Fitting a minibinder to a cyanobacterial DUF4327 protein

A tryptophan sits in a helix of the target, a DUF4327 domain-containing protein from Cyanophyceae, with a small alanine one turn before it and a run of glutamates after it. A 73-residue minibinder is modelled against this surface.

Target sequence: MSPTLSTPIVHYAINMIRDEARHLVDTGCIARQQPLYVLCQYIPAREWEVVEQELEDNGYLLRDRVSDLLGREDWSND

Starting binder: SNSPAADAAIRAAYIAFADLVENSEEFRKELEKLSDEEIIELFVREVAKNFSPEDKELLRRMMRRRLRTRRRR

The predicted pose of the binder on its target:
Amino acid sequence: MSPTLSTPIVHYAINMIRDEARHLVDTGCIARQQPLYVLCQYIPAREWEVVEQELEDNGYLLRDRVSDLLGREDWSND
Amino acid sequence: SNSPAADAAIRAAYIAFADLVENSEEFRKELEKLSDEEIIELFVREVAKNFSPEDKELLRRMMRRRLRTRRRR
């Protein structure tokens, strides 16, 4: 029995995507100023559209910056 | 489903495409002249010629979605 008539479901929640992006920034793999599509480097190709859809469902576009996903940029707030 | 090397190649091709769409004024001018499917076929022919049919179709889906979402603004 198929799990309905839709495409396969791969679970990606916005918080998981945000946490991974934060980790990638913290380790220097990506930068806050880069567009969100750079995340594709770190996600299996078959799963990227699911991640892209989750981002879109939460109001993000792939030309938006990593900083937009991670929240307010308070980095100058000493 | 695909090998790690094939998966990396698909991701690299997609990133190259996304970078052109976002950052190349010349490429954006071509987008205005051609249909989405024409652009996809040209890119796949140039960059993914040796991909399996299955991998080409995955790349096409990724590219099609990228072009569609670009237009939503």

The binder's first helix meets that tryptophan, Trp48, along with target Tyr37, Cys40, Gln41 and Ala45. Its fourth helix crosses target Ala45 and Trp48 and continues past the glutamates toward a loop carrying target Leu61, Leu62 and Arg63. All structures and binding effects here are computed, and only experiments could confirm them. Each mutant is compared with the parent, meaning the best design so far.

What does Met62Arg/Arg73Met do, given that binder Met62 rests on target Ala45 and Trp48, and Arg73 on target Leu61? The mutant ranks far worse. No reliable bound structure emerges, though a charge probably sits poorly on the nonpolar patch that methionine covered.

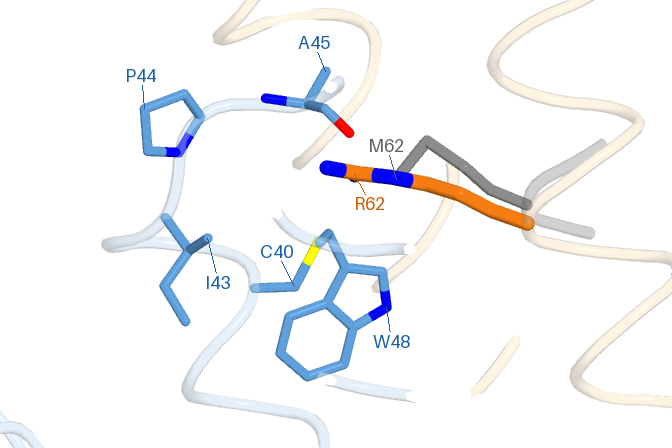
Met62Arg near target Ala45 and Trp48, with the old side chain gray, the new one orange and target residues blue. The close-ups each come from a single predicted structure, whose polar contacts are dashed; the discussion ignores those that don't recur across predictions.

Binder Asp7 hydrogen-bonds to the backbone of target Ala45, while Leu58 lies against target Ala45 and Arg46. How does Asp7Asn/Leu58Gly fare? Predicted affinity is far lower, and the binder's placement is uncertain. Glycine removes a packing side chain and may loosen the helix, but either swap could be responsible.

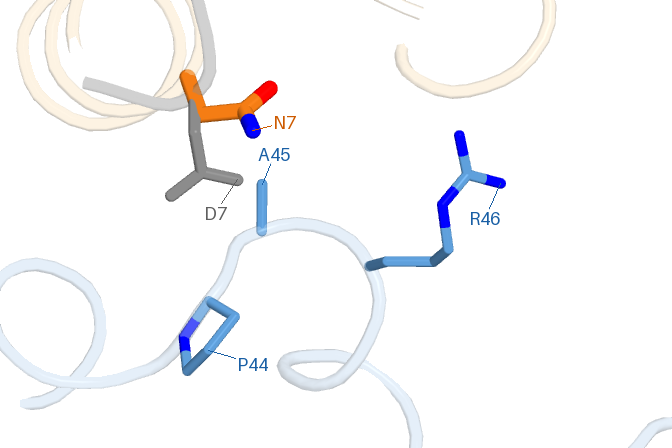
Asp7Asn, overlaid on the parent's pose, beside target Pro44, Ala45 and Arg46.

What about Ala12Gln/Arg66Phe, where binder Ala12 has no lasting contact and Arg66 only grazes target Glu52 and Leu62? This mutant ranks far better and becomes the parent. Gln12 stays off the target, while Phe66 settles against target Tyr37 and Leu62. Hydrophobic packing is a plausible reason, although neither swap is tested alone.

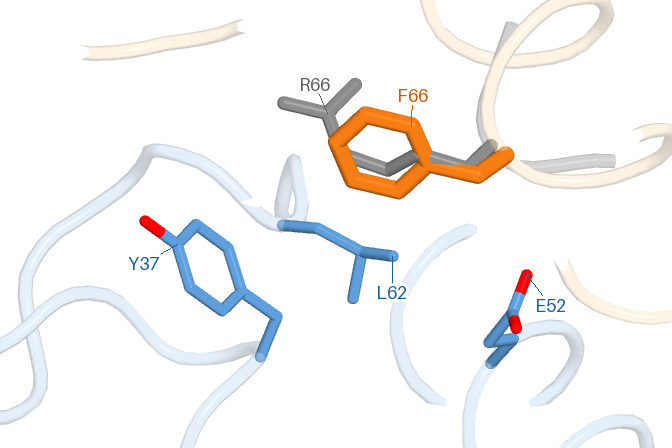
Arg66Phe with target Tyr37, Glu52 and Leu62.

Binder Ile10 touches target Ala45, and Arg11 lies across target Cys40, Gln41 and Ala45, hydrogen-bonding to the Gln41 backbone. What follows from Ile10Pro/Arg11Ser? Predicted affinity is much lower. Pro10 makes no stable contact, Ser11 reaches only target Cys40, and binder Asp7 loses its hydrogen bond. Proline probably distorts the helix, and serine lacks arginine's reach.

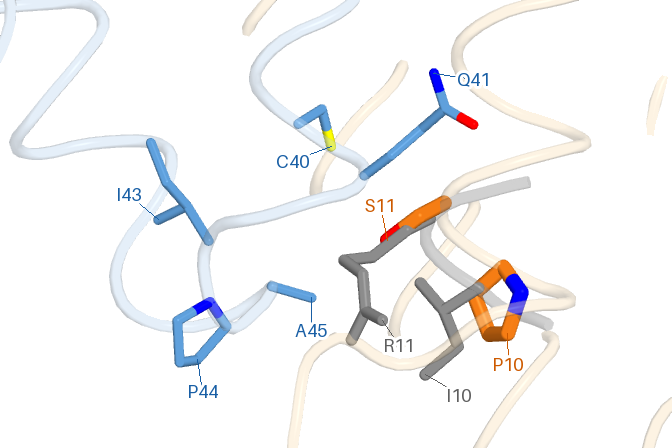
Ile10Pro/Arg11Ser near target Cys40, Gln41 and Ala45.

How does Asp7Phe/Thr69Asn compare, replacing the aspartate bonded to target Ala45 and a threonine that brushes target Glu52 and Glu56? It ranks far worse. Asn69 gains a hydrogen bond to the backbone of target Leu62. Phe7 leans on target Ala45 and Arg46 but cannot hydrogen-bond, and binder Ile10 and Arg11 come off that alanine, which suggests crowding.

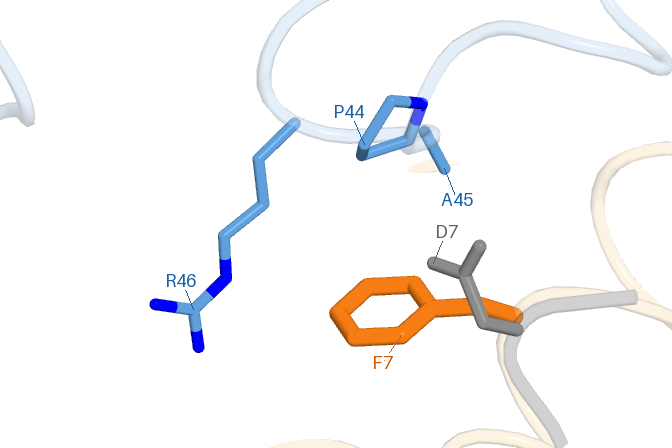
Asp7Phe beside target Pro44, Ala45 and Arg46.

What happens with Ser1Gly/Arg11Thr, which changes a terminal residue with no regular partner and the arginine bonded to target Gln41? Predicted affinity is far lower. Gly1 skims target Arg46, which loses its salt bridge to binder Glu54. Thr11 still touches target Cys40 and Ala45 but seems too short to reach the Gln41 backbone.

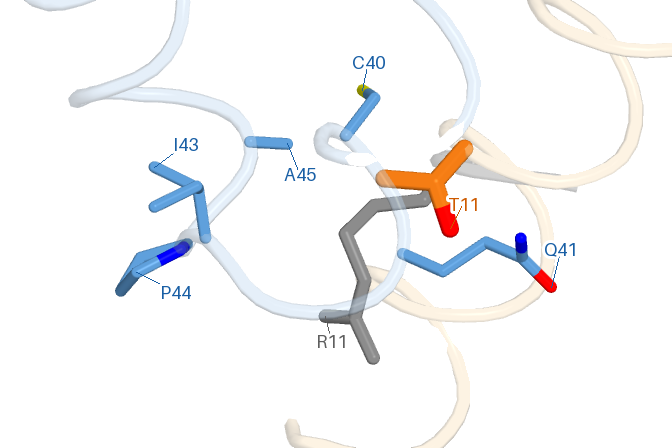
Arg11Thr with target Cys40, Gln41 and Ala45.

Binder Met63 has no persistent contact, and Thr69 only just reaches target Glu52 and Glu56. Where does Met63Leu/Thr69Asp land? Its predicted affinity is higher, and both swaps carry forward into the new parent. Binder Leu63 stays out of the interface, while Asp69 nestles against target Leu61 and Leu62 and hydrogen-bonds to the latter's backbone. That may fasten the end of the fourth helix to the target's loop.

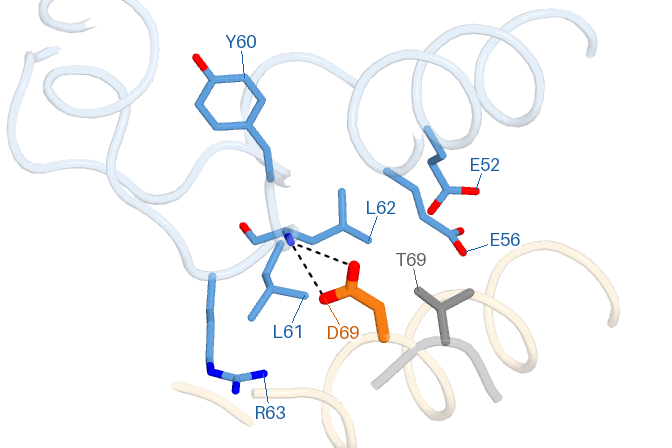
Thr69Asp among target Glu52, Glu56, Leu61 and Leu62.

Binder Tyr14 covers target Cys40 and Trp48 and hydrogen-bonds to target Trp48 and Glu52, while Ala18 sits against target Tyr37. What does Tyr14Lys/Ala18Ile bring? The mutant ranks far worse, with no dependable model of the complex. Lysine presumably cannot stand in for a ring and its hydroxyl, and isoleucine may be too bulky for alanine's place.

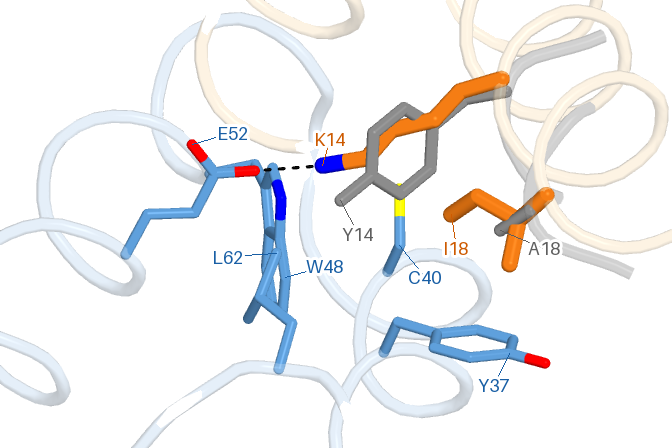
Tyr14Lys/Ala18Ile near target Tyr37, Cys40, Trp48 and Glu52.

What of Arg11Gln/Leu58Asn, which replaces side chains that meet target Ala45 from different helices? Predicted affinity is much lower. Gln11 hydrogen-bonds to the backbone of target Cys40 and Ile43, but Asn58 disengages, and binder Asp7, Ile10 and Met62 lose contacts with target Ala45. The new bonds apparently cannot pay for uncovering that alanine.

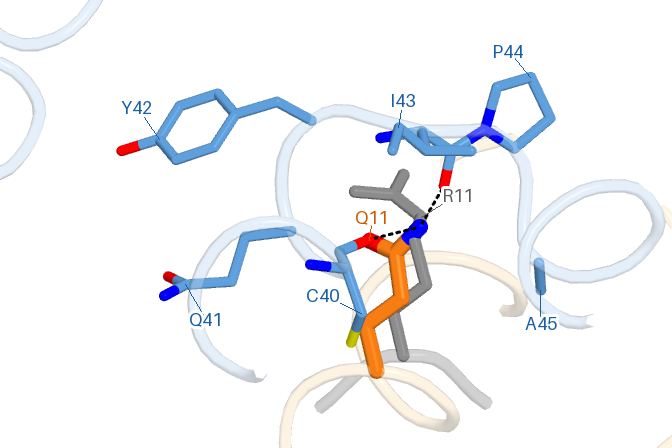
Arg11Gln with target Cys40, Gln41, Ile43 and Ala45.

How about Leu58Gln/Asp69Asn, with the leucine on target Ala45 and Arg46 and the aspartate on target Leu61 and Leu62? It ranks worse. Asn69 keeps the loop contacts, whereas Gln58 trades packing for a hydrogen bond to the backbone of target Ala45, and binder Tyr14 loses its bond to target Glu52. Reduced nonpolar contact at position 58 is a likely cost.

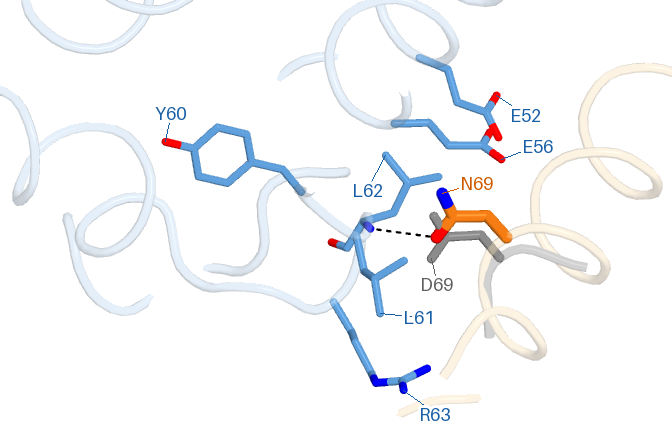
Asp69Asn beside target Leu61, Leu62 and Arg63.

Binder Glu22 rests on target Tyr37, and Arg72 forms a salt bridge with target Glu56. What does Glu22Asp/Arg72Asp change? Predicted affinity is far lower. Asp22 stays on the tyrosine, but Asp72 leaves the target, and binder Asp69 slips off the loop and ends up near target Glu56. Charge repulsion probably unsettles this end of the binder.

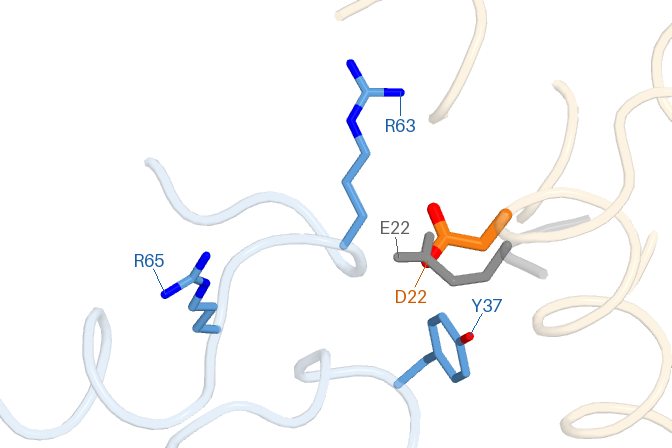
Glu22Asp near target Tyr37 and Arg63.

What comes of Phe66Leu/Arg70Val, when binder Phe66 lies on target Tyr37 and Leu62 and the Arg70 backbone hydrogen-bonds to target Arg63? The mutant ranks worse. Leu66 merely brushes target Leu62, and Val70 hardly reaches target Arg63. Looser contact or valine's poor fit in helices may contribute, but the swaps cannot be separated.

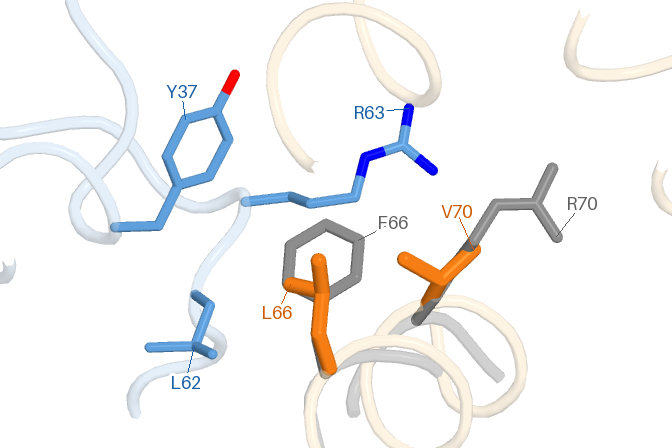
Phe66Leu/Arg70Val with target Tyr37, Leu62 and Arg63.

And Asp69Gln/Arg70Phe, which alters the residues hydrogen-bonded to target Leu62 and Arg63? Predicted affinity is about the same, so the parent stays. Gln69 preserves the aspartate's contacts, and Phe70 lies against target Arg63 in place of the hydrogen bond. Binder Tyr14 loses its bond to target Glu52, which suggests that bond is dispensable.

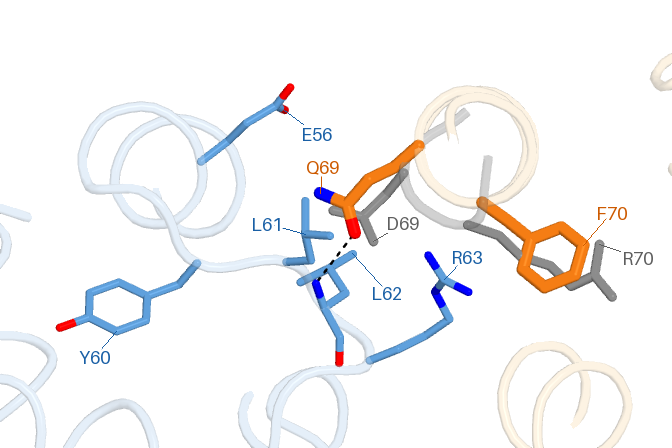
Asp69Gln/Arg70Phe beside target Leu61, Leu62 and Arg63.

Binder Arg11 bonds to the backbone of target Gln41, while Arg73 now only skims target Leu61. How does Arg11Phe/Arg73Ser do? It ranks far worse. Ser73 remains peripheral. Phe11 covers target Cys40, Gln41 and Ala45 without the hydrogen bond, and binder Asp7 and Ile10 lose their hold on that alanine. Bulk alone seems a poor substitute for arginine.

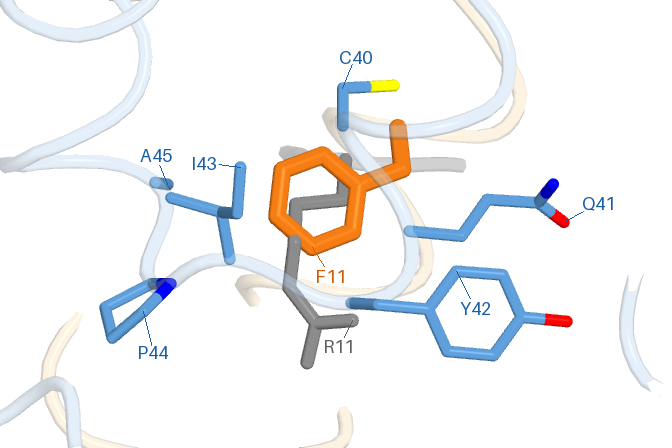
Arg11Phe with target Cys40, Gln41 and Ala45.

What is the effect of Tyr14Asn/Glu22Trp, replacing the ring on target Cys40 and Trp48 and the glutamate on target Tyr37? Predicted affinity is much lower. Trp22 spreads over target Tyr37 and Arg63, but Asn14 retains only target Cys40. Losing the contact with target Trp48 plausibly outweighs any gain at the edge.

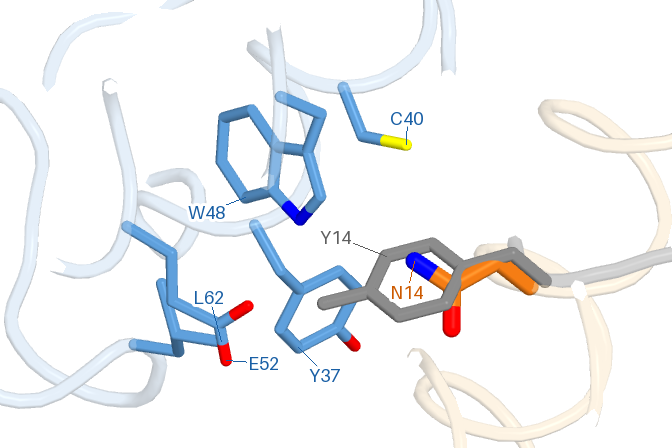
Tyr14Asn near target Cys40, Trp48 and Glu52.

Where does Asp7Trp/Leu58Ile stand, given that both old residues engage target Ala45? It ranks far worse. Trp7 contacts target Cys40, Ala45 and Trp48 and bonds to the backbone of target Ile43. However, Ile58 loses touch, binder Ile10 and Arg11 leave the alanine, and the bond to target Gln41 disappears. The large ring appears to displace its neighbours.

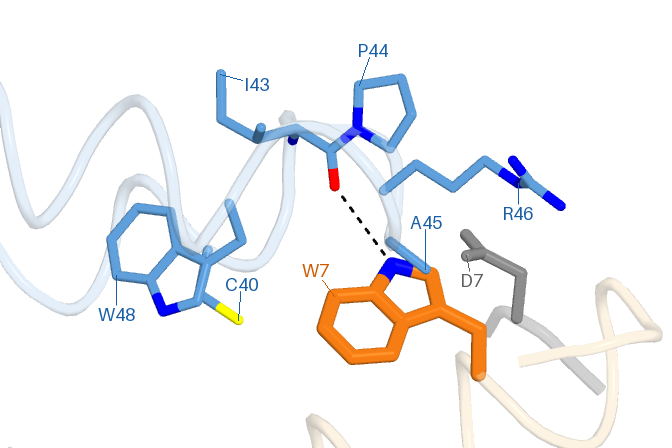
Asp7Trp among target Cys40, Ile43, Ala45 and Trp48.

Binder Met62 covers target Ala45 and Trp48, and Arg72 pairs with target Glu56. What does Met62Tyr/Arg72Gln yield? Predicted affinity is lower. Tyr62 keeps methionine's partners, adds target Glu49 and bonds to the backbone of target Ala45, while Gln72 touches target Leu61 and gives up the salt bridge. Either the missing charge or the stiffer ring could explain the result.

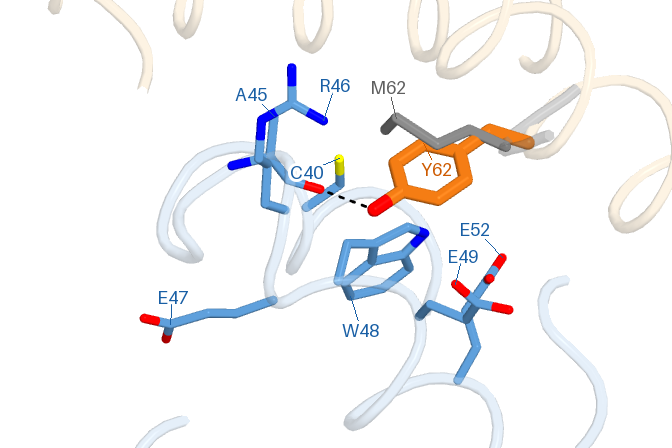
Met62Tyr with target Ala45, Trp48 and Glu49.

How does Glu22Ala/Phe66Ile turn out, with both old side chains resting on target Tyr37 and Phe66 also on target Leu62? It ranks about level with the parent, which is retained. Ala22 only grazes target Tyr37, and Ile66 scarcely meets target Leu62. The contacts do not explain why this thinner packing costs so little.

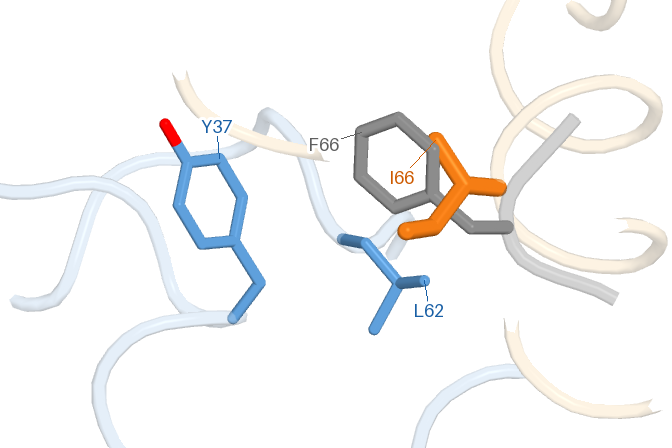
Phe66Ile beside target Tyr37 and Leu62.

The best design overall carries Ala12Gln/Met63Leu/Arg66Phe/Thr69Asp. It ranks far better than the start, and its interface is predicted with confidence.

Final binder: SNSPAADAAIRQAYIAFADLVENSEEFRKELEKLSDEEIIELFVREVAKNFSPEDKELLRRMLRRFLRDRRRR

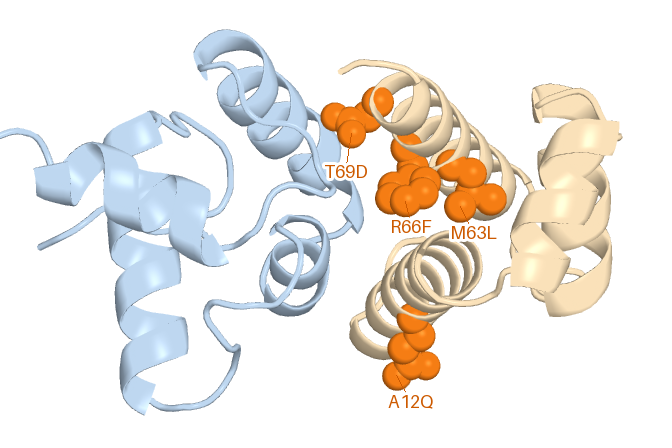
The final complex, with the target pale blue, the binder pale orange and side chains that differ from the start as orange spheres.

The predictions favor a binder that closely surrounds target Ala45 and Trp48. That means a small hydrogen-bond acceptor such as Asp7, nonpolar side chains such as Ile10, Leu58 and Met62, a long Arg11 reaching the backbone of target Gln41, and Tyr14 offering its ring and hydroxyl to the tryptophan. Because the swaps come in pairs, each of these preferences is an inference.

Farther along the binder, they favor a hydrophobic residue at 66, where phenylalanine belongs to the largest gain and isoleucine appears tolerable, and an acceptor at 69, aspartate or glutamine, for the backbone of target Leu62. Binder arginines at 61, 65 and 72 complement target Glu49, Glu52 and Glu56. The things to avoid are large rings at 7, proline or glycine in the contact helices, replacements for Arg11 or Tyr14, polar residues at 58, a charge at 62 and an acid at 72.